Engineer: A lone phenylalanine sits amid the arginines of this helical site on small ribosomal subunit protein bS20 from Bacillota.

The target is: MANIKSAKKRIKQTQVRTLRNKIRKTMVRTAVRRFEDALNRNDLESAEMALRFCYARLDRAAQKGAIHRNAAARKKSRLTQRLNKLKSASA

The starting minibinder is: ESLLESIIKSFPKGNPYEKIEKLSDEEIEEIVEDIENEEYPDEVIFELLEEAMEGMSREERLKAVDSMLVLLDRMLDVVDKQIEEENQ

A model of the two together, with the target as the first chain:
């Protein structure tokens, strides 16, 4: 006898997981792109706000085990160095 | 005006953390569905946040950013709960 409940669960589960991944992925990618755009136009404040999003999402990904803590720390350090370079140039 | 727009506009002012905390799971699901249906692409969400922060102090802008991050975490918690329920 077909397991209709199991098939329904799989379809619903896929839709919800797709949505979860969309929320997690798009905010990270968009925040990085906005950070890079702000650096290119020398907009220090916009770059700082976008970086705050990047930090928070990297920390959550490491907390959830999606990336290693060292990888998260390395990426945060590289992004921060780019911001600090802009701060020094505008001083 | 959607629930998402209304909440984002409130972020620089008052107590947005309390407002987010008071949202029901059903209200959060409404926001999540609006995002999934591409009513609010990420770029539009960031533009709404920037509009809400226009003219605000640096501290108020940081509060708005932190509030958006809290809302995003709440959305993920609701979606994770739905996944758990589907596994039962």
């Amino acid at each position: 006898m077909a397991n209709i409940k199991s098939a329904k669960k799989r379809i619903k589960q896929t839709q919800v997981r797709t949505l979860r991944n969309k929320i997690r992925k798009t905010m990270v990618r968009t925040a990085v792109r906005r950070f890079e755009d702000a650096l290119n136009r020398n907009d220090l404040e916009s770059a700082e706000m976008a970086l705050r999003f990047c930090y928070a999402r990297l920390d959550r990904a490491a907390q959830k085990g999606a990336i290693h803590r060292n990888a998260a720390a390395r990426k945060k350090s590289r992004l921060t160095q780019r911001l600090n370079k802009l701060k020094s140039a505008s001083a | 005006e959607s629930l998402l727009e209304s909440i984002i506009k409130s972020f620089p002012k008052g107590n947005p953390y309390e407002k987010i905390e008071k949202l029901s799971d059903e209200e959060i699901e409404e926001i999540v569905e609006d995002i999934e249906n591409e009513e609010y692409p990420d770029e539009v969400i960031f533009e709404l946040l920037e509009e809400a922060m226009e003219g605000m102090s640096r501290e108020e802008r940081l509060k708005a950013v932190d509030s958006m991050l809290v809302l995003l975490d709440r959305m993920l918690d609701v979606v994770d709960k739905q996944i758990e329920e589907e596994n039962q």

Analyst: Every structure and outcome here is computed, not measured. The binder's F46, L49, V65, M68 and L69 surround that phenylalanine, target F53.

Engineer: Each step edits the current lead, initially the starting binder. Would E50D/L72Y make it better?

Analyst: Probably not; predicted binding looks unchanged. D50 keeps the salt bridge to target R34. Y72 adds target I23 and F53 to leucine's contact with M27, but binder D42 loses target M27 and T30, perhaps offsetting that. Neither edit stays.

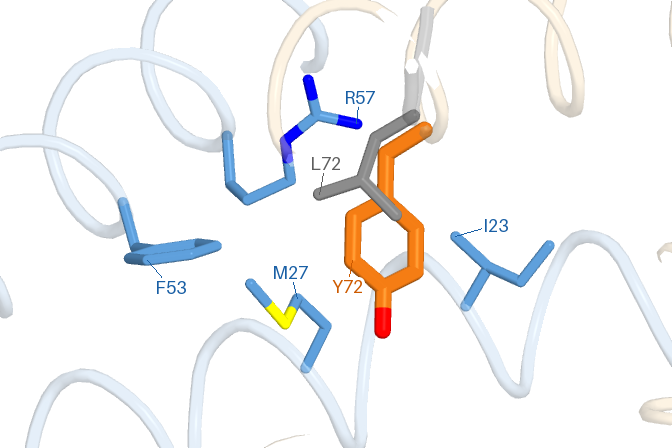
L72Y is shown near I23, M27, F53 and R57, with the old side chain gray, the new one orange and these target residues blue. Each close-up shows one of several predicted models, with close polar atoms joined by dashes; the text goes by what most predictions agree on, which may be fewer bonds.

Engineer: True or false: L69K/L76I strengthens binding.

Analyst: False; predicted binding gets weaker. L69 rests against target F53 and A56, and L76 against target I23. The variant has no reliable pose to explain the loss, though lysine may be unwelcome on so positive a surface.

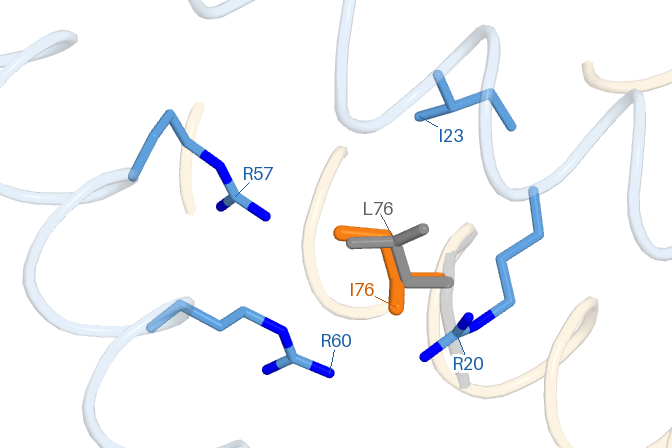
L76I is overlaid on the earlier pose near target R20, I23, R57 and R60.

Engineer: With L76Y/I83E, would the complex be more or less stable?

Analyst: More stable, by prediction, and this becomes the current lead. Y76 keeps target I23 and adds R24, R57 and R60, hydrogen bonding to R57 and the R24 backbone. Position 83 trades contact with target V16 for a salt bridge to R20, while binder D73 loses target R60. Either edit could supply the gain.

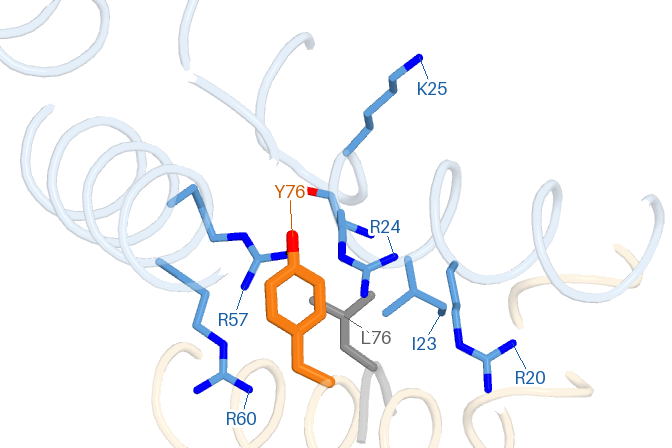
L76Y is shown with target I23, R24, R57 and R60.

Engineer: Does R58D weaken or strengthen the grip?

Analyst: It weakens the predicted grip greatly, leaving no dependable pose. Binder R58 pairs with target E48, so aspartate probably turns attraction into repulsion.

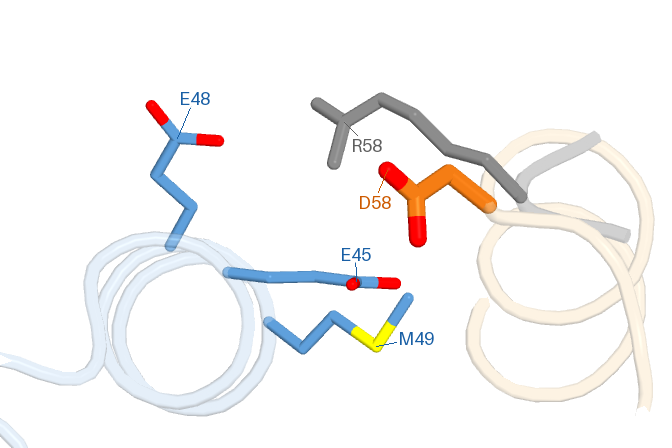
R58D is overlaid on the earlier pose near target E45, E48 and M49.

Engineer: Would L72F/E83G be a step backward?

Analyst: Yes, modelled binding worsens, and the placement is uncertain. L72 lies against target M27 and R57, and E83 pairs with target R20. Glycine gives up that charge and may loosen the helix, but the phenylalanine could also contribute.

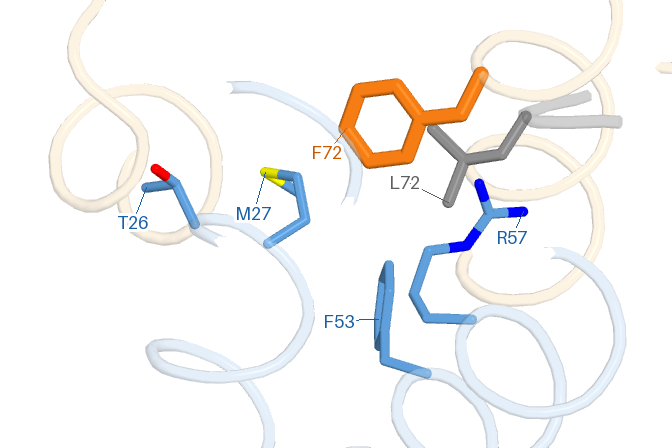
L72F is shown with target T26, M27, F53 and R57.

Engineer: Does L69N leave binding unchanged?

Analyst: No, predicted binding goes up, and the edit joins the current lead. Asparagine keeps leucine's contacts with target F53 and A56 and adds a hydrogen bond to R57. Binder D73 also regains target R60, although some other contacts lapse. A small amide seems to suit this border between nonpolar and charged surface.

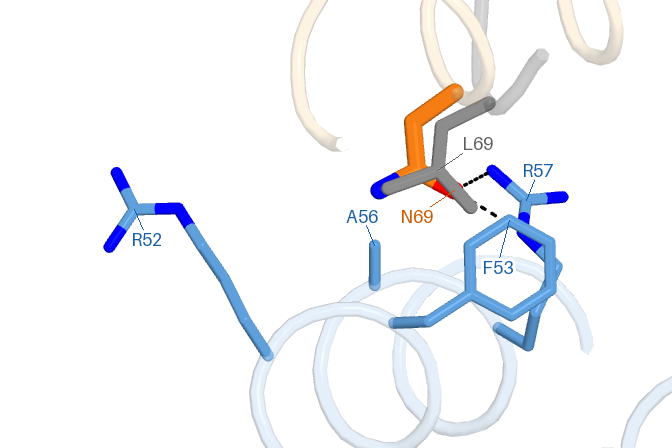
L69N is shown with target R52, F53, A56 and R57.

Engineer: Would L72Y alone make the binder better?

Analyst: Probably not; the prediction looks unchanged, so leucine stays. Tyrosine touches target M27 in place of F53 and R57, and hydrogen bonds from binder D42 rearrange. It appears to be an even trade.

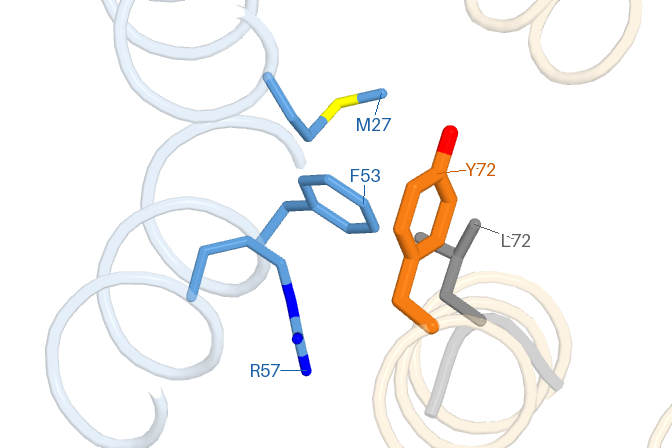
L72Y is shown with target M27, F53 and R57.

Engineer: True or false: L62D strengthens binding.

Analyst: False; computed binding gets weaker. Leucine nestles against target M49 and R52, whereas aspartate only grazes R52. Nonpolar packing seems to matter more here than an opposite charge near the arginine.

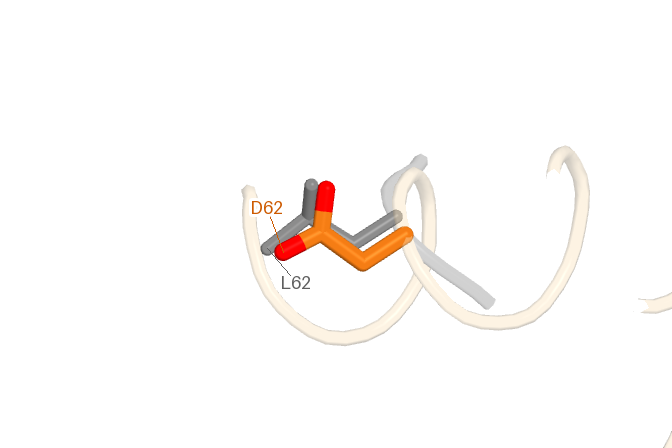
L62D is shown with the old binder overlaid on the new pose and no target residue close enough to draw.

Engineer: With V65L/Y76L, would the complex be more or less stable?

Analyst: Far less stable, as modelled. V65 touches target M49, R52 and F53, but L65 keeps only M49, and binder M68 also loses F53. L76 holds target I23 but drops R24. Disturbed packing around F53 is a plausible cause, though neither edit is isolated.

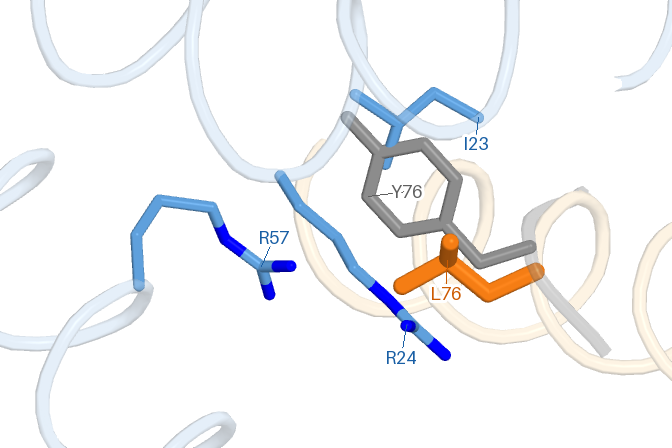
Y76L is shown near target I23, R24 and R57, with the old binder overlaid on the new pose.

Engineer: Does D42M/Y76L weaken or strengthen the grip?

Analyst: It strengthens the predicted grip, and both edits enter the current lead. M42 keeps target M27 while giving up aspartate's hydrogen bond to T30. Position 76 moves from target I23 and R24 to R24, M27 and R60, and binder L72 regains M27. Better nonpolar cover of that methionine may explain the pair's gain. It also casts suspicion on V65L in the previous step.

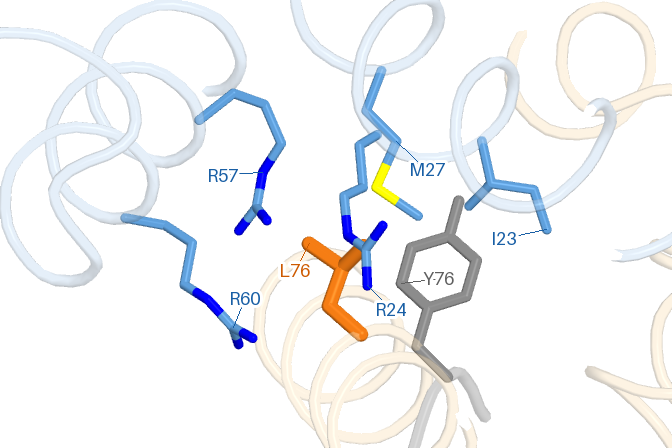
Y76L is shown with target I23, R24, M27, R57 and R60.

Engineer: Would E43Q/D77Y be a step backward?

Analyst: Yes, predicted binding worsens sharply. Position 43 only brushes the target either way. D77 has a salt bridge to target R60, while Y77 finds no lasting partner. That loss is the likelier cause, although both edits remove negative charge.

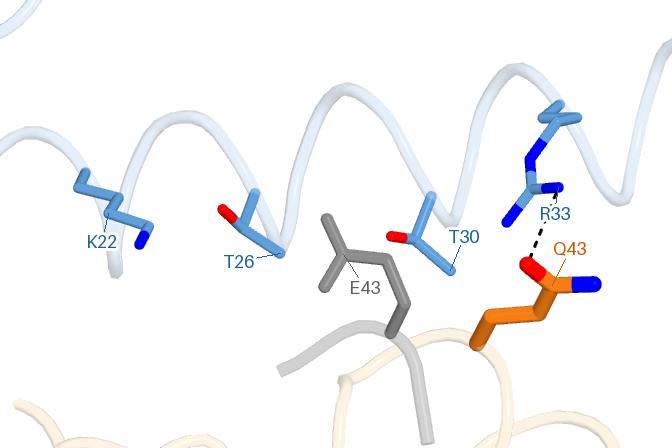
E43Q is shown with target K22, T26, T30 and R33.

Engineer: Does E36L/D66N leave binding unchanged?

Analyst: No, computed binding drops steeply and the pose changes. The salt bridges from E36 to target R20 and from D66 to target R52 disappear. L36 instead meets target Q15, V16 and L19, and N66 skims target R34. One or both bridges may help position the binder.

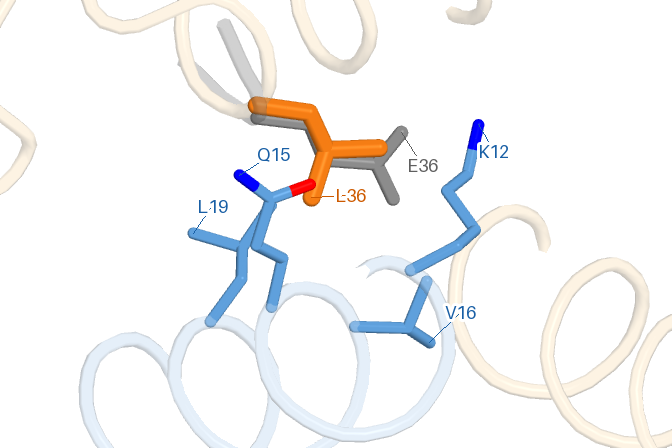
E36L is shown near target K12, Q15, V16 and L19, with the old binder overlaid on the new pose.

Engineer: Would E38L/V65I make the binder better?

Analyst: Probably not; the prediction looks far worse. In the current lead, E38 touches target L19, and V65 fits against target M49, R52 and F53. Enlarging valine again accompanies a large loss, suggesting a tight space, but with paired edits and no trustworthy pose that remains an inference.

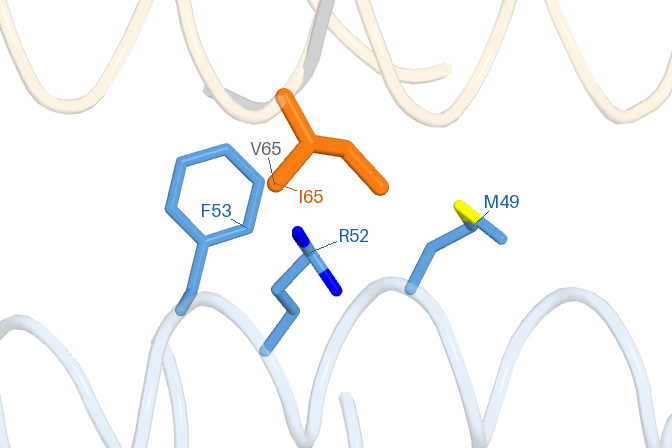
V65I is overlaid on the earlier pose near target M49, R52 and F53.

Engineer: True or false: D73Q strengthens binding.

Analyst: False; predicted binding gets much weaker. D73 forms salt bridges with target R57 and R60. Neutral glutamine cannot, and it hardly reaches target M27 in an altered pose. The aspartate probably anchors this helix.

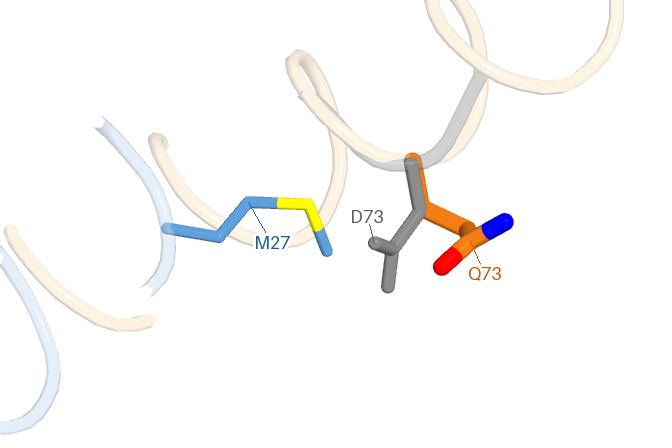
D73Q is shown near target M27, with the old binder overlaid on the new pose.

Engineer: With V79W/E86D, would the complex be more or less stable?

Analyst: About equally stable, by prediction, so neither edit stays. W79 keeps target R20 and adds I23, which binder I35 loses. D86 gives up glutamate's salt bridges to target R17 and R20. The effects may cancel, or both may be small.

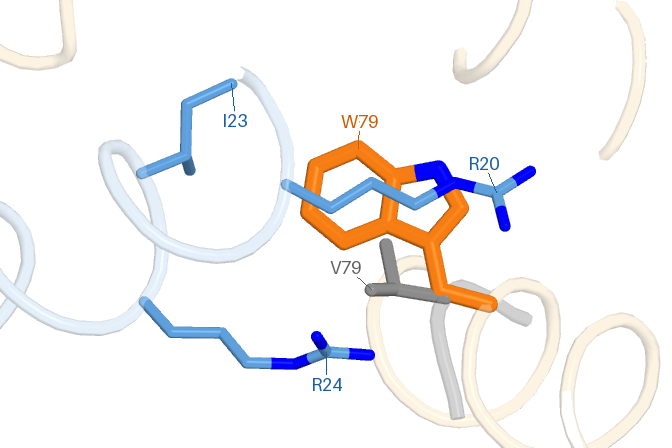
V79W is shown with target R20, I23 and R24.

Engineer: Does E86A weaken or strengthen the grip?

Analyst: Neither; the modelled grip is essentially unchanged, and E86 stays. Alanine replaces those same salt bridges with a backbone hydrogen bond to target Q13, so the bridges near the helix end appear dispensable.

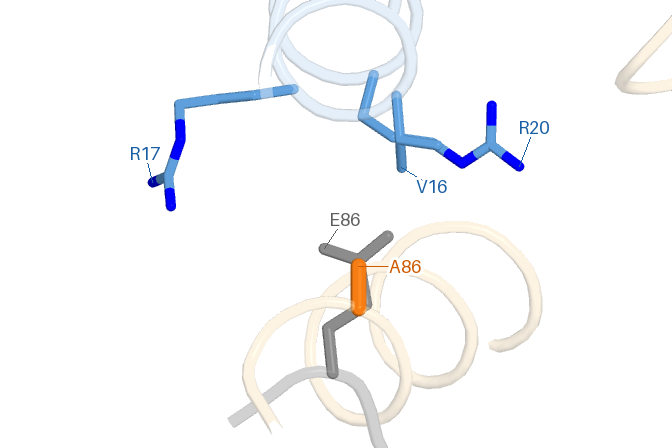
E86A is shown with target V16, R17 and R20.

Engineer: Which design ranks best overall?

Analyst: The current lead, which carries D42M/L69N/I83E and has leucine back at 76. Its predicted binding is far better than the start's, and its interface is modelled with confidence.

Its sequence is: ESLLESIIKSFPKGNPYEKIEKLSDEEIEEIVEDIENEEYPMEVIFELLEEAMEGMSREERLKAVDSMNVLLDRMLDVVDKQEEEENQ

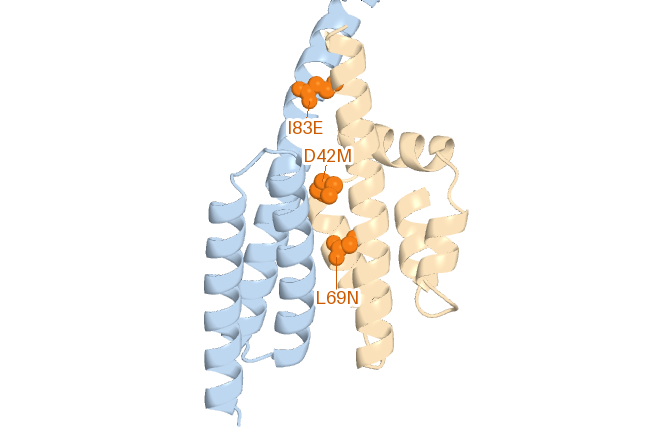
The final complex shows the target in pale blue, the binder in pale orange and the side chains that differ from the start as orange spheres.

Engineer: What does this target want from a binder?

Analyst: The predictions favor nonpolar packing around target M49 and F53 from binder F46, L49, L62, M68 and a compact V65, with a small amide at 69 reaching target R57. Binder M42, L72 and L76 cover target M27. Matching charges surround these patches: binder D73 meets target R57 and R60, and binder R58 meets target E48. Acids at binder 36, 66, 77 and 83 probably help too, though that evidence comes from paired edits.

Binder positions 72, 79 and 86 tolerate some change. The predictions argue against reversing the charge at 58, neutralizing 73 or putting aspartate at 62 and, less certainly, against enlarging 65 or placing lysine at 69.